Reading a minibinder's interface with Calag_1190

An arginine juts from a strand of the target and meets acidic side chains on the starting binder, not far from a patch of nonpolar residues. The target is the nucleoside-triphosphatase Calag_1190 from Caldisphaera, and the binder is a helical protein of 64 residues. Every structure and outcome here is computed, and no affinity has been measured.

Target sequence: MGINEKLNKSSISITGRPGVGKTTYALLLVEKLKSFQCKVKGFITKEIREGNTRIGFTVKDLSNDKQVVLASKNIKSTIRVGSYYLNEESFSFIIDILKNLNDSDVIVIDEIGPMELKINGFDNLLKNIIGKKPYIITFYYKLKEIRPDIYNLLNKGEIIELNFENRNKYMEKIDQYAKMIKDASLCH

Starting binder: MTEELREFARELEEYGEDDRDDYVVYFQYMLERTGLEKFREAFRLYGRRLFPNDPDGQALVRNV

Structure prediction before any mutation:
């Protein structure tokens, strides 16, 4: 088995509907990997809410906890996805994170989704990253339909289709998956 | 209305506003990529329900 095949088979992608817990699951894996003293780099996305209404998203750099608005219903910009306007200042923020992954043991990308896919250069950086290091990636549940080329890259590794019925079973696998990723990364 | 659209409508009825918003995003993306009339029809049908107080969103739906 080649090195790229081993890294893919020891990497995890998580998908599912909004609110099913993809980001939470990814972060539980990250915390376990940090307990193994793995260097984890990448970004995560969090919702911005006013009461029960989702009004936007922030993106946070896992290396330094800096964060910016990715998208919001309450801003105006030239790029609109659904009800959200993209904050173009977040584009360089994300691109810079993805260009500086070289010294990481494990890469985290939360999320490969319709907003991130509007960022010029995102998909090319992603294609250069997948298969070179162990990763934890979340992705939009319709990614296979909107970007089958990217889905096919992720499908060389394990894909977890998370839902409300199975998420407790996957919670029981956190230690197993974290160990698998650690062993592929050779964290010390 | 195709059976695919009826299934999406049933799903939208069961799941909350966030799911509905994500289907509009999906239809918008697929229309931009493919130009297929079924995605234009879906975007028009569901996008208007998510943009009741959003003149830019309403204009987007009208112009697809």
């Amino acid at each position: 088995m080649g090195i790229n095949e081993k890294l893919n088979k020891s990497s995890i992608s998580i998908t599912g509907r909004p609110g099913v817990g993809k980001t939470t699951y990814a972060l539980l894996l990250v915390e376990k990997l940090k307990s193994f003293q793995c260097k984890v780099k990448g970004f995560i996305t969090k919702e911005i809410r006013e009461g029960n209404t989702r009004i936007g998203f922030t993106v946070k750099d896992l290396s330094n906890d800096k964060q910016v608005v990715l998208a919001s219903k309450n801003i105006k910009s030239t790029i609109r996805v659904g009800s959200y306007y993209l904050n173009e200042e977040s584009f360089s923020f994300i691109i810079d994170i993805l260009k500086n992954l070289n010294d990481s043991d494990v890469i985290v990308i939360d999320e490969i989704g319709p907003m991130e896919l509007k960022i010029n250069g995102f998909d090319n950086l992603l294609k250069n990253i997948i298969g070179k290091k162990p990763y934890i990636i979340t992705f939009y549940y319709k990614l296979k339909e909107i970007r089958p080329d990217i889905y096919n890259l992720l499908n060389k590794g394990e894909i977890i289709e998370l839902n409300f019925e199975n998420r407790n079973k996957y919670m029981e696998k956190i230690d197993q998956y974290a160990k698998m990723i650690k062993d592929a990364s050779l964290c010390h | 209305m195709t059976e695919e659209l009826r299934e999406f409508a049933r799903e939208l009825e069961e799941y909350g506003e966030d799911d509905r918003d994500d289907y509009v995003v999906y239809f918008q993306y697929m229309l931009e990529r493919t130009g297929l009339e079924k995605f234009r029809e879906a975007f028009r049908l569901y996008g208007r329900r998510l943009f009741p107080n959003d003149p830019d969103g309403q204009a987007l739906v009208r112009n697809v």

That arginine is the target's Arg54, and most of the binder's initial contacts come from its second helix. Each design alters the current lead, which at first is the starting binder. Changes such as M30W always refer to the binder.

1. Do M30W and F51Y strengthen modelled binding? Met30, in the second helix, rests against the target's Glu145 and Ile146, and Phe51, in the third, against its Gly82 and Ser83. Prediction: No, binding gets weaker. The variant has no reliable placement on the target, and the starting binder remains the current lead. Both side chains grow, so crowding is possible, but neither can be singled out.

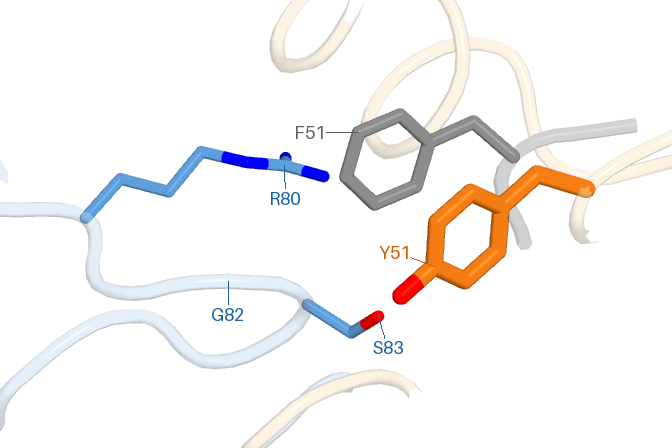
F51Y overlaid on the earlier pose near the target's Arg80, Gly82 and Ser83, with the old side chain gray, the new one orange and target residues blue. Only one of the repeated predictions is pictured each time, with dashes for its possible hydrogen bonds; a bond that most other predictions lack is treated as absent in the text.

2. How does predicted affinity respond to D19M and V25N? In the second helix, Asp19 forms a salt bridge with the target's Arg17, and Val25 sits against its Val81 and Pro114. Prediction: Affinity falls. The binder's position becomes uncertain, and both changes are dropped. Methionine cannot pair with a positive charge, and polar asparagine probably suits the greasy valine and proline surface poorly.

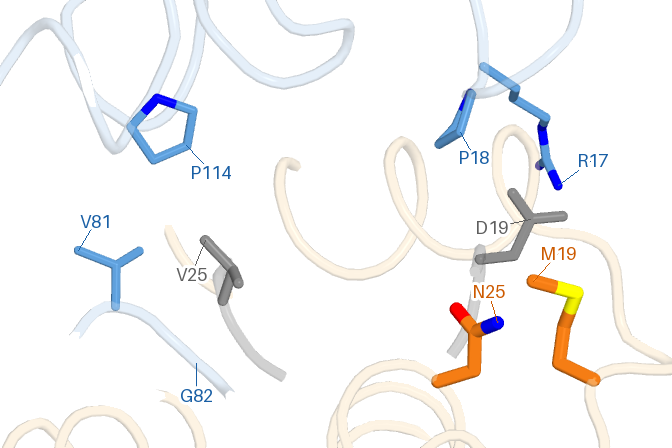
V25N and D19M overlaid on the earlier pose, with the target's Arg17, Pro18, Val81 and Pro114.

3. Do D18N and Y26H tighten the binder's modelled hold? Asp18 pairs with the target's Arg49 and Arg54, though the like-charged Glu47 is close. Tyr26 lies across the target's Lys142, Glu145 and Ile146, hydrogen bonding to the glutamate. Prediction: No, binding gets weaker. No trustworthy complex emerges, so the current lead stands. Losing the attraction to the arginines may outweigh any relief near Glu47, and histidine offers a smaller ring for packing.

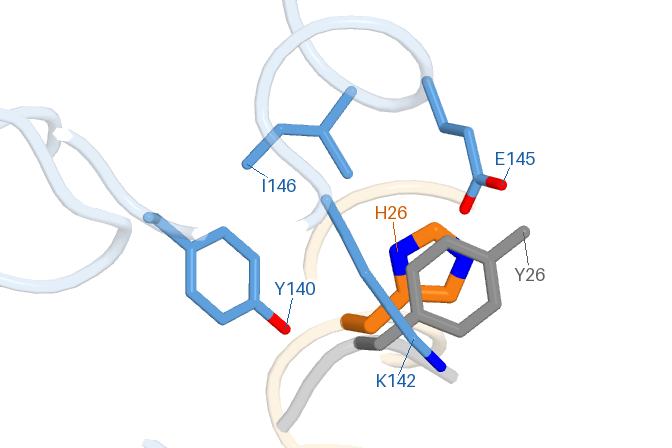
Y26H beside the target's Tyr140, Lys142, Glu145 and Ile146.

4. Do Y26K and Y29W strengthen modelled binding? Tyr26 still covers the target's Lys142, Glu145 and Ile146, while Tyr29, a helical turn along, touches its Pro114, Lys118 and Ile146. Prediction: No, binding gets weaker. The variant cannot be placed with confidence, and both tyrosines stay. Lysine gives up a flat packing surface and brings positive charge near the target's Lys142, while tryptophan may be an awkward fit.

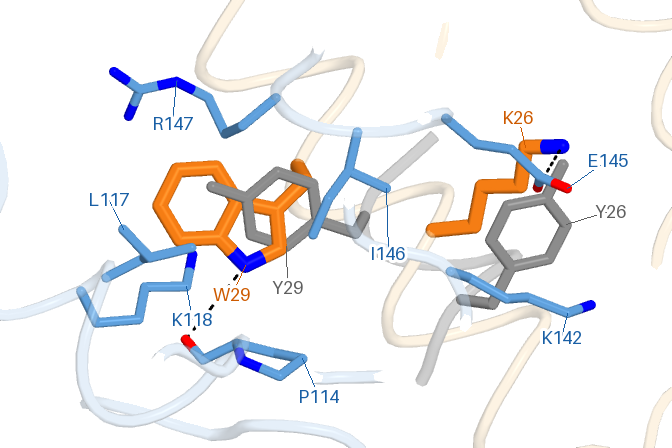
Y29W and Y26K among the target's Pro114, Lys118, Lys142, Glu145 and Ile146.

5. What happens to predicted affinity with R33K, F51M and L60F? Arg33 hydrogen bonds to the backbone of the target's Glu145 and leans on its Ile146. Phe51 meets the target's Gly82 and Ser83, and Leu60, in the fourth helix, grazes its Arg80. Prediction: Affinity rises, and this becomes the current lead. Lys33 bonds to the Ile146 backbone, Met51 only brushes the target, and Phe60 makes no lasting contact. Asp18 gains packing against the target's Pro18, and Asp22 against its Tyr140 and Tyr141. Meanwhile Tyr26 loses its bond to Glu145, and Tyr29 leaves Pro114 and Lys118. The second helix seems to reseat itself, though no single change can take the credit.

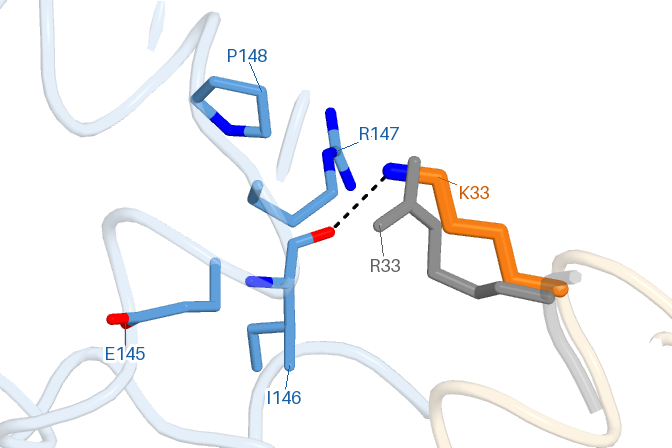
R33K beside the target's Glu145, Ile146, Arg147 and Pro148.

6. Do D18W and D21I tighten the binder's modelled hold? Asp18 pairs with the target's Arg49 and Arg54 and touches its Pro18, while Asp21 hydrogen bonds to its Ser83 and Tyr84. Prediction: No, binding gets much weaker. The model finds no dependable arrangement, and both aspartates stay. Nonpolar replacements can supply neither the charge nor the hydrogen bond acceptors that this polar region appears to want.

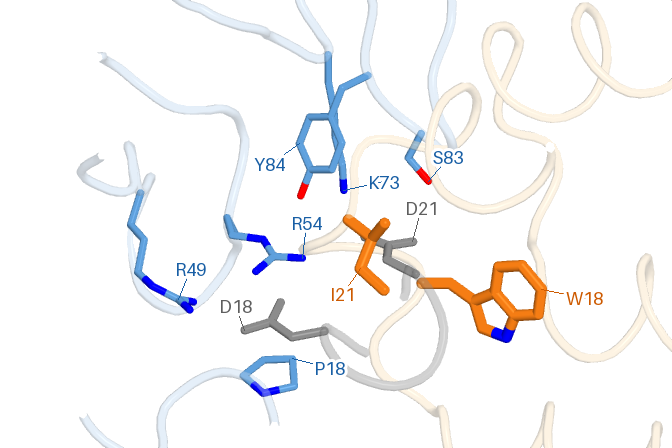
D21I and D18W overlaid on the earlier pose, with the target's Arg49, Arg54, Ser83 and Tyr84.

7. Do E17A, D19L and V25A strengthen modelled binding? Glu17 pairs with the target's Lys73, Asp19 pairs with its Arg17 and touches its Pro18, and Val25 nestles against its Val81 and Pro114. Prediction: No, binding gets much weaker. The docking is unreliable, and the current lead is unchanged. Stripping away acidic groups while shrinking a nonpolar contact probably removes too much, although the separate costs are unknown.

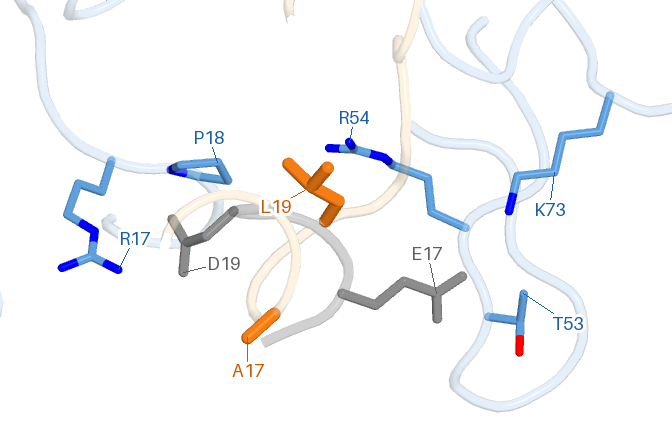
D19L and E17A overlaid on the earlier pose, with the target's Arg17, Pro18, Arg54 and Lys73.

8. How does predicted affinity respond to D21E and Q28L? Asp21 bonds to the target's Ser83 and Tyr84, and Gln28, on the same helix, to the backbone of its Arg80 and Gly82. Prediction: Affinity falls steeply. With no convincing pose, the variant is set aside. Glutamate keeps the charge but may overreach, and leucine's side chain cannot hydrogen bond to a backbone at all.

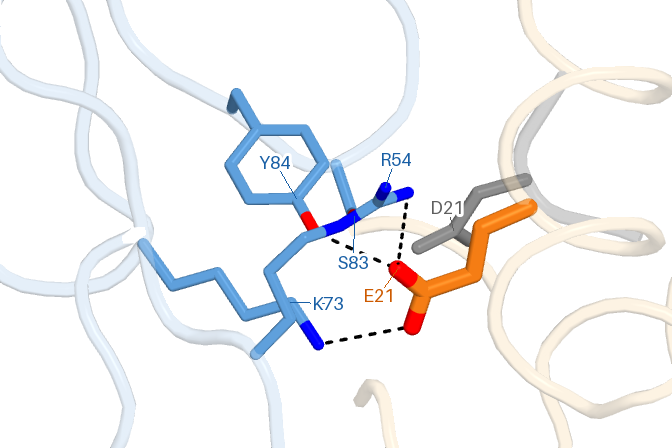
D21E near the target's Arg54, Lys73, Ser83 and Tyr84.

9. Do D22S and L36E tighten the binder's modelled hold? Asp22 lies against the target's Tyr140 and Tyr141, with a backbone hydrogen bond to the former. Leu36, in a loop, has no persistent target contact. Prediction: Yes, binding strengthens, and both changes enter the current lead. Ser22 keeps the backbone bond and fits against the target's Pro18 and Tyr141, while Glu36 stays off the interface. A small, neutral side chain may suit this spot, but an indirect contribution from Glu36 is also possible.

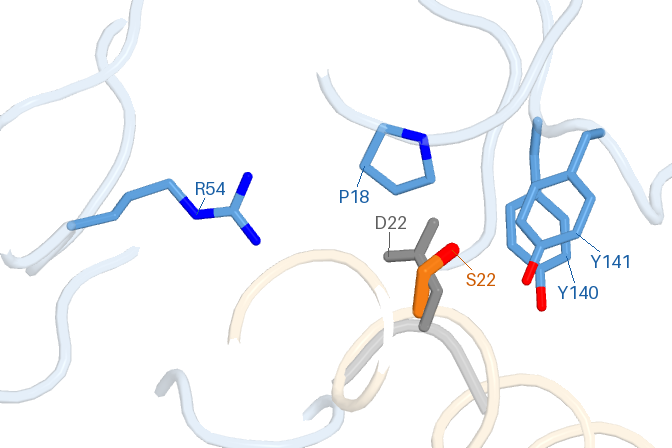
D22S among the target's Pro18, Arg54, Tyr140 and Tyr141.

10. Do Y29S and D54Q strengthen modelled binding? Tyr29 now rests on the target's Leu117, Ile146 and Arg147, and Asp54, in a binder loop, pairs with its Arg80. Prediction: No, binding gets much weaker. The complex is poorly defined, and neither change is kept. Serine is probably too small to cover the nonpolar patch, and neutral glutamine forfeits the salt bridge.

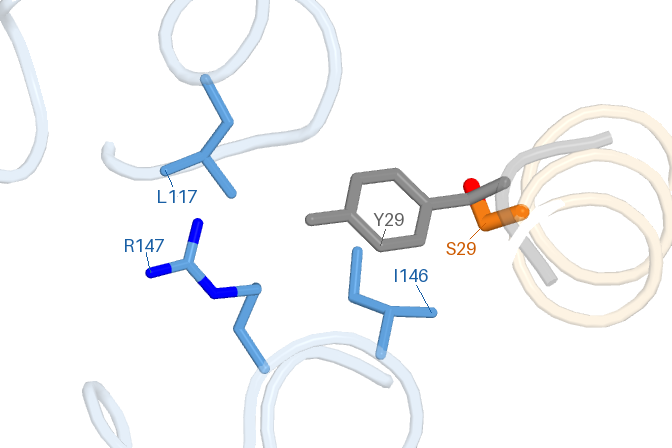
Y29S facing the target's Leu117, Ile146 and Arg147.

11. What happens to predicted affinity with E17I and Y23W? In the second helix, Glu17 pairs with the target's Lys73, and Tyr23 lies along its Lys142. Prediction: Affinity falls, so the current lead stands. Ile17 has no regular partner, while Trp23 still meets Lys142. Elsewhere, Asp21 trades a bond to the target's Ser83 backbone for a salt bridge with Arg54, Met51 settles against Ser83, and Tyr26 slips off Glu145. The lost Lys73 pairing is a plausible cause, though the larger ring may also shift the helix.

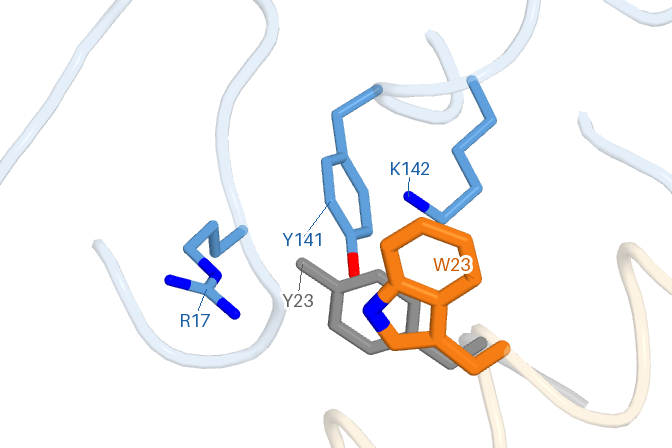
Y23W near the target's Arg17, Tyr141 and Lys142.

12. Do Y15N and Y23F tighten the binder's modelled hold? Tyr15, in a loop, stacks against and hydrogen bonds to the target's Arg17, and Tyr23 touches its Lys142. Prediction: No, binding stays roughly where it was, and the changes are not adopted. Asn15 only skims Arg17, and Phe23 just reaches the target's Tyr141. Since the contacts thin out at little apparent cost, these tyrosines may be peripheral.

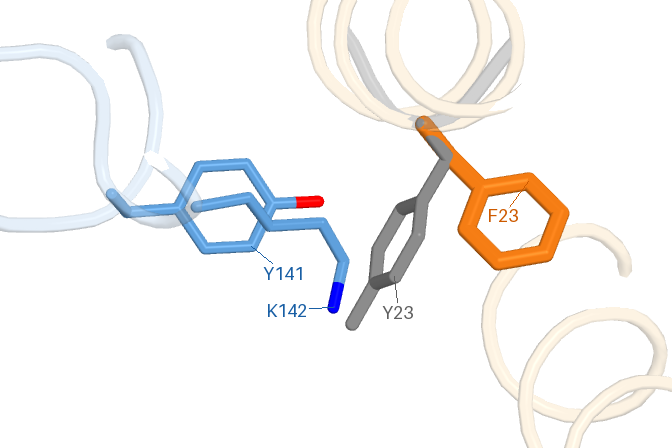
Y23F beside the target's Tyr141 and Lys142.

13. Do D19E and P52K strengthen modelled binding? Asp19 forms its salt bridge with the target's Arg17, while Pro52, in a loop, has no stable contact with the target. Prediction: Yes, binding strengthens, giving a new current lead. Glu19 keeps the salt bridge and adds packing against the target's Arg17 and Pro18, as Tyr15 stops packing against that arginine. Lys52 finds no steady partner. Glutamate's extra carbon may add contact without sacrificing charge, though the loop change could also matter.

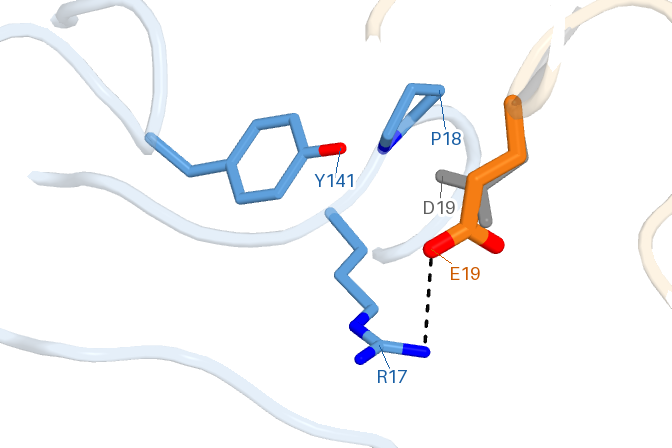
D19E with the target's Arg17, Pro18 and Tyr141.

14. How does predicted affinity respond to Q28V and G57Q? Gln28 bonds to the backbone of the target's Arg80 and Gly82, and Gly57, in the fourth helix, lightly touches that arginine. Prediction: Affinity falls steeply. The binder's placement is doubtful, and both changes are discarded. Valine, like leucine earlier, cannot make glutamine's hydrogen bonds, and a long side chain at position 57 may crowd the target.

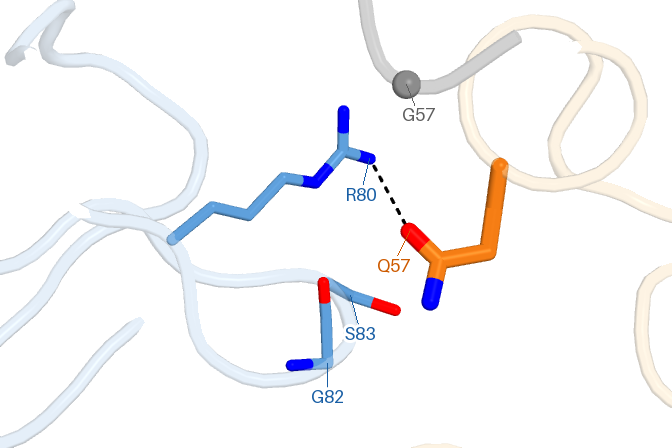
G57Q near the target's Arg80, Gly82 and Ser83.

15. Do M30V and L50M tighten the binder's modelled hold? Met30 presses against the target's Ile146, and Leu50, in the third helix, grazes its Ser83. Prediction: No, binding gets much weaker. No credible pose appears, and the current lead stays. Neither short, branched valine nor the earlier bulky tryptophan may match methionine's flexible reach, but each comes with another change, so this remains an inference.

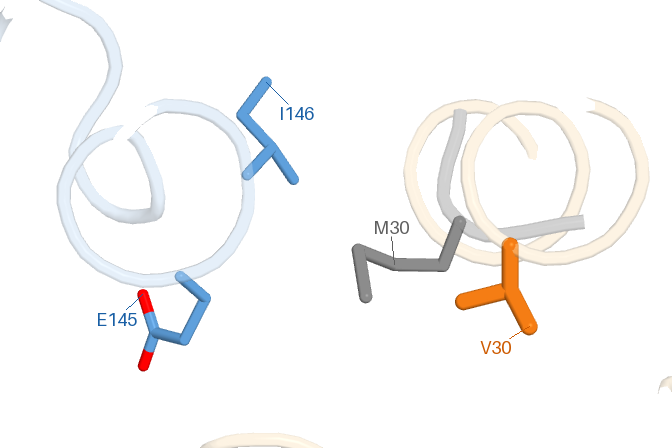
M30V beside the target's Glu145 and Ile146.

16. Do F27L and F39Y strengthen modelled binding? Neither Phe27, in the second helix, nor Phe39, in the third, touches the target consistently. Prediction: Yes, binding strengthens, and both changes are kept. Leu27 and Tyr39 also stay clear of the interface. The binder's Phe8 now packs against the target's Lys142, while Glu19 loses its salt bridge with Arg17. These contacts do not readily explain the gain; the binder's own helices may pack differently.

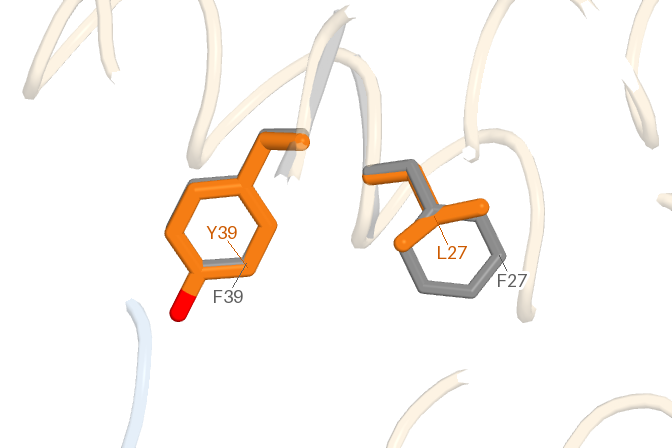
F27L and F39Y, with no target residue close enough to draw.

Design 16 is the best overall, with a confidently modelled interface and predicted binding far stronger than at the start. It carries D19E, D22S, F27L, R33K, L36E, F39Y, F51M, P52K and L60F.

Final binder: MTEELREFARELEEYGEDERDSYVVYLQYMLEKTGEEKYREAFRLYGRRLMKNDPDGQAFVRNV

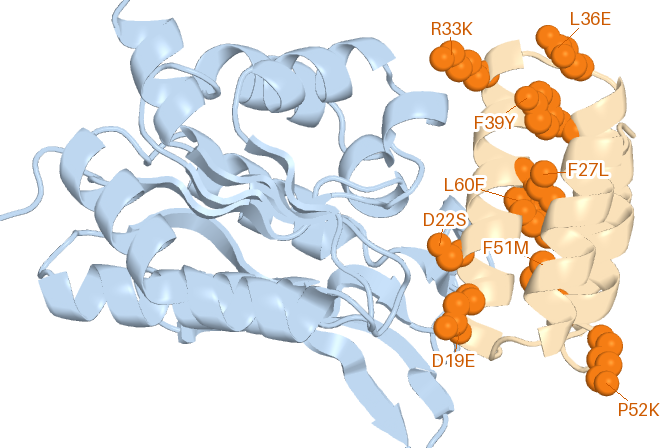
The final complex, with the target pale blue, the binder pale orange and side chains that differ from the start as orange spheres.

What does this target want from a binder? The predictions favor a second helix that brings acidic groups to the target's basic residues: Glu17 to Lys73, Asp18 to Arg49 and Arg54, and Glu32 to Lys118. Outside that helix, the binder's Glu11, Asp54 and Asp56 pair with the target's Arg17, Arg80 and Lys76, respectively. Acids also fare best at position 19, although that salt bridge is absent from the final model.

For packing, the predictions favor Val25 against the target's Val81 and Pro114, with Tyr26, Tyr29 and Met30 gathered around its Ile146. For hydrogen bonding, they favor Asp21 at the target's Ser83, Gln28 at its Arg80 and Gly82 backbone, a small Ser22 by its Tyr140, and Lys33 at its Ile146 backbone.

They disfavor neutralizing the acids at binder positions 17 to 19, making positions 21 or 28 nonpolar, and substantially resizing the side chains at 25, 26, 29 or 30. Because the changes always come in groups, these preferences are inferences from combinations, and whether any of these designs really binds is unknown.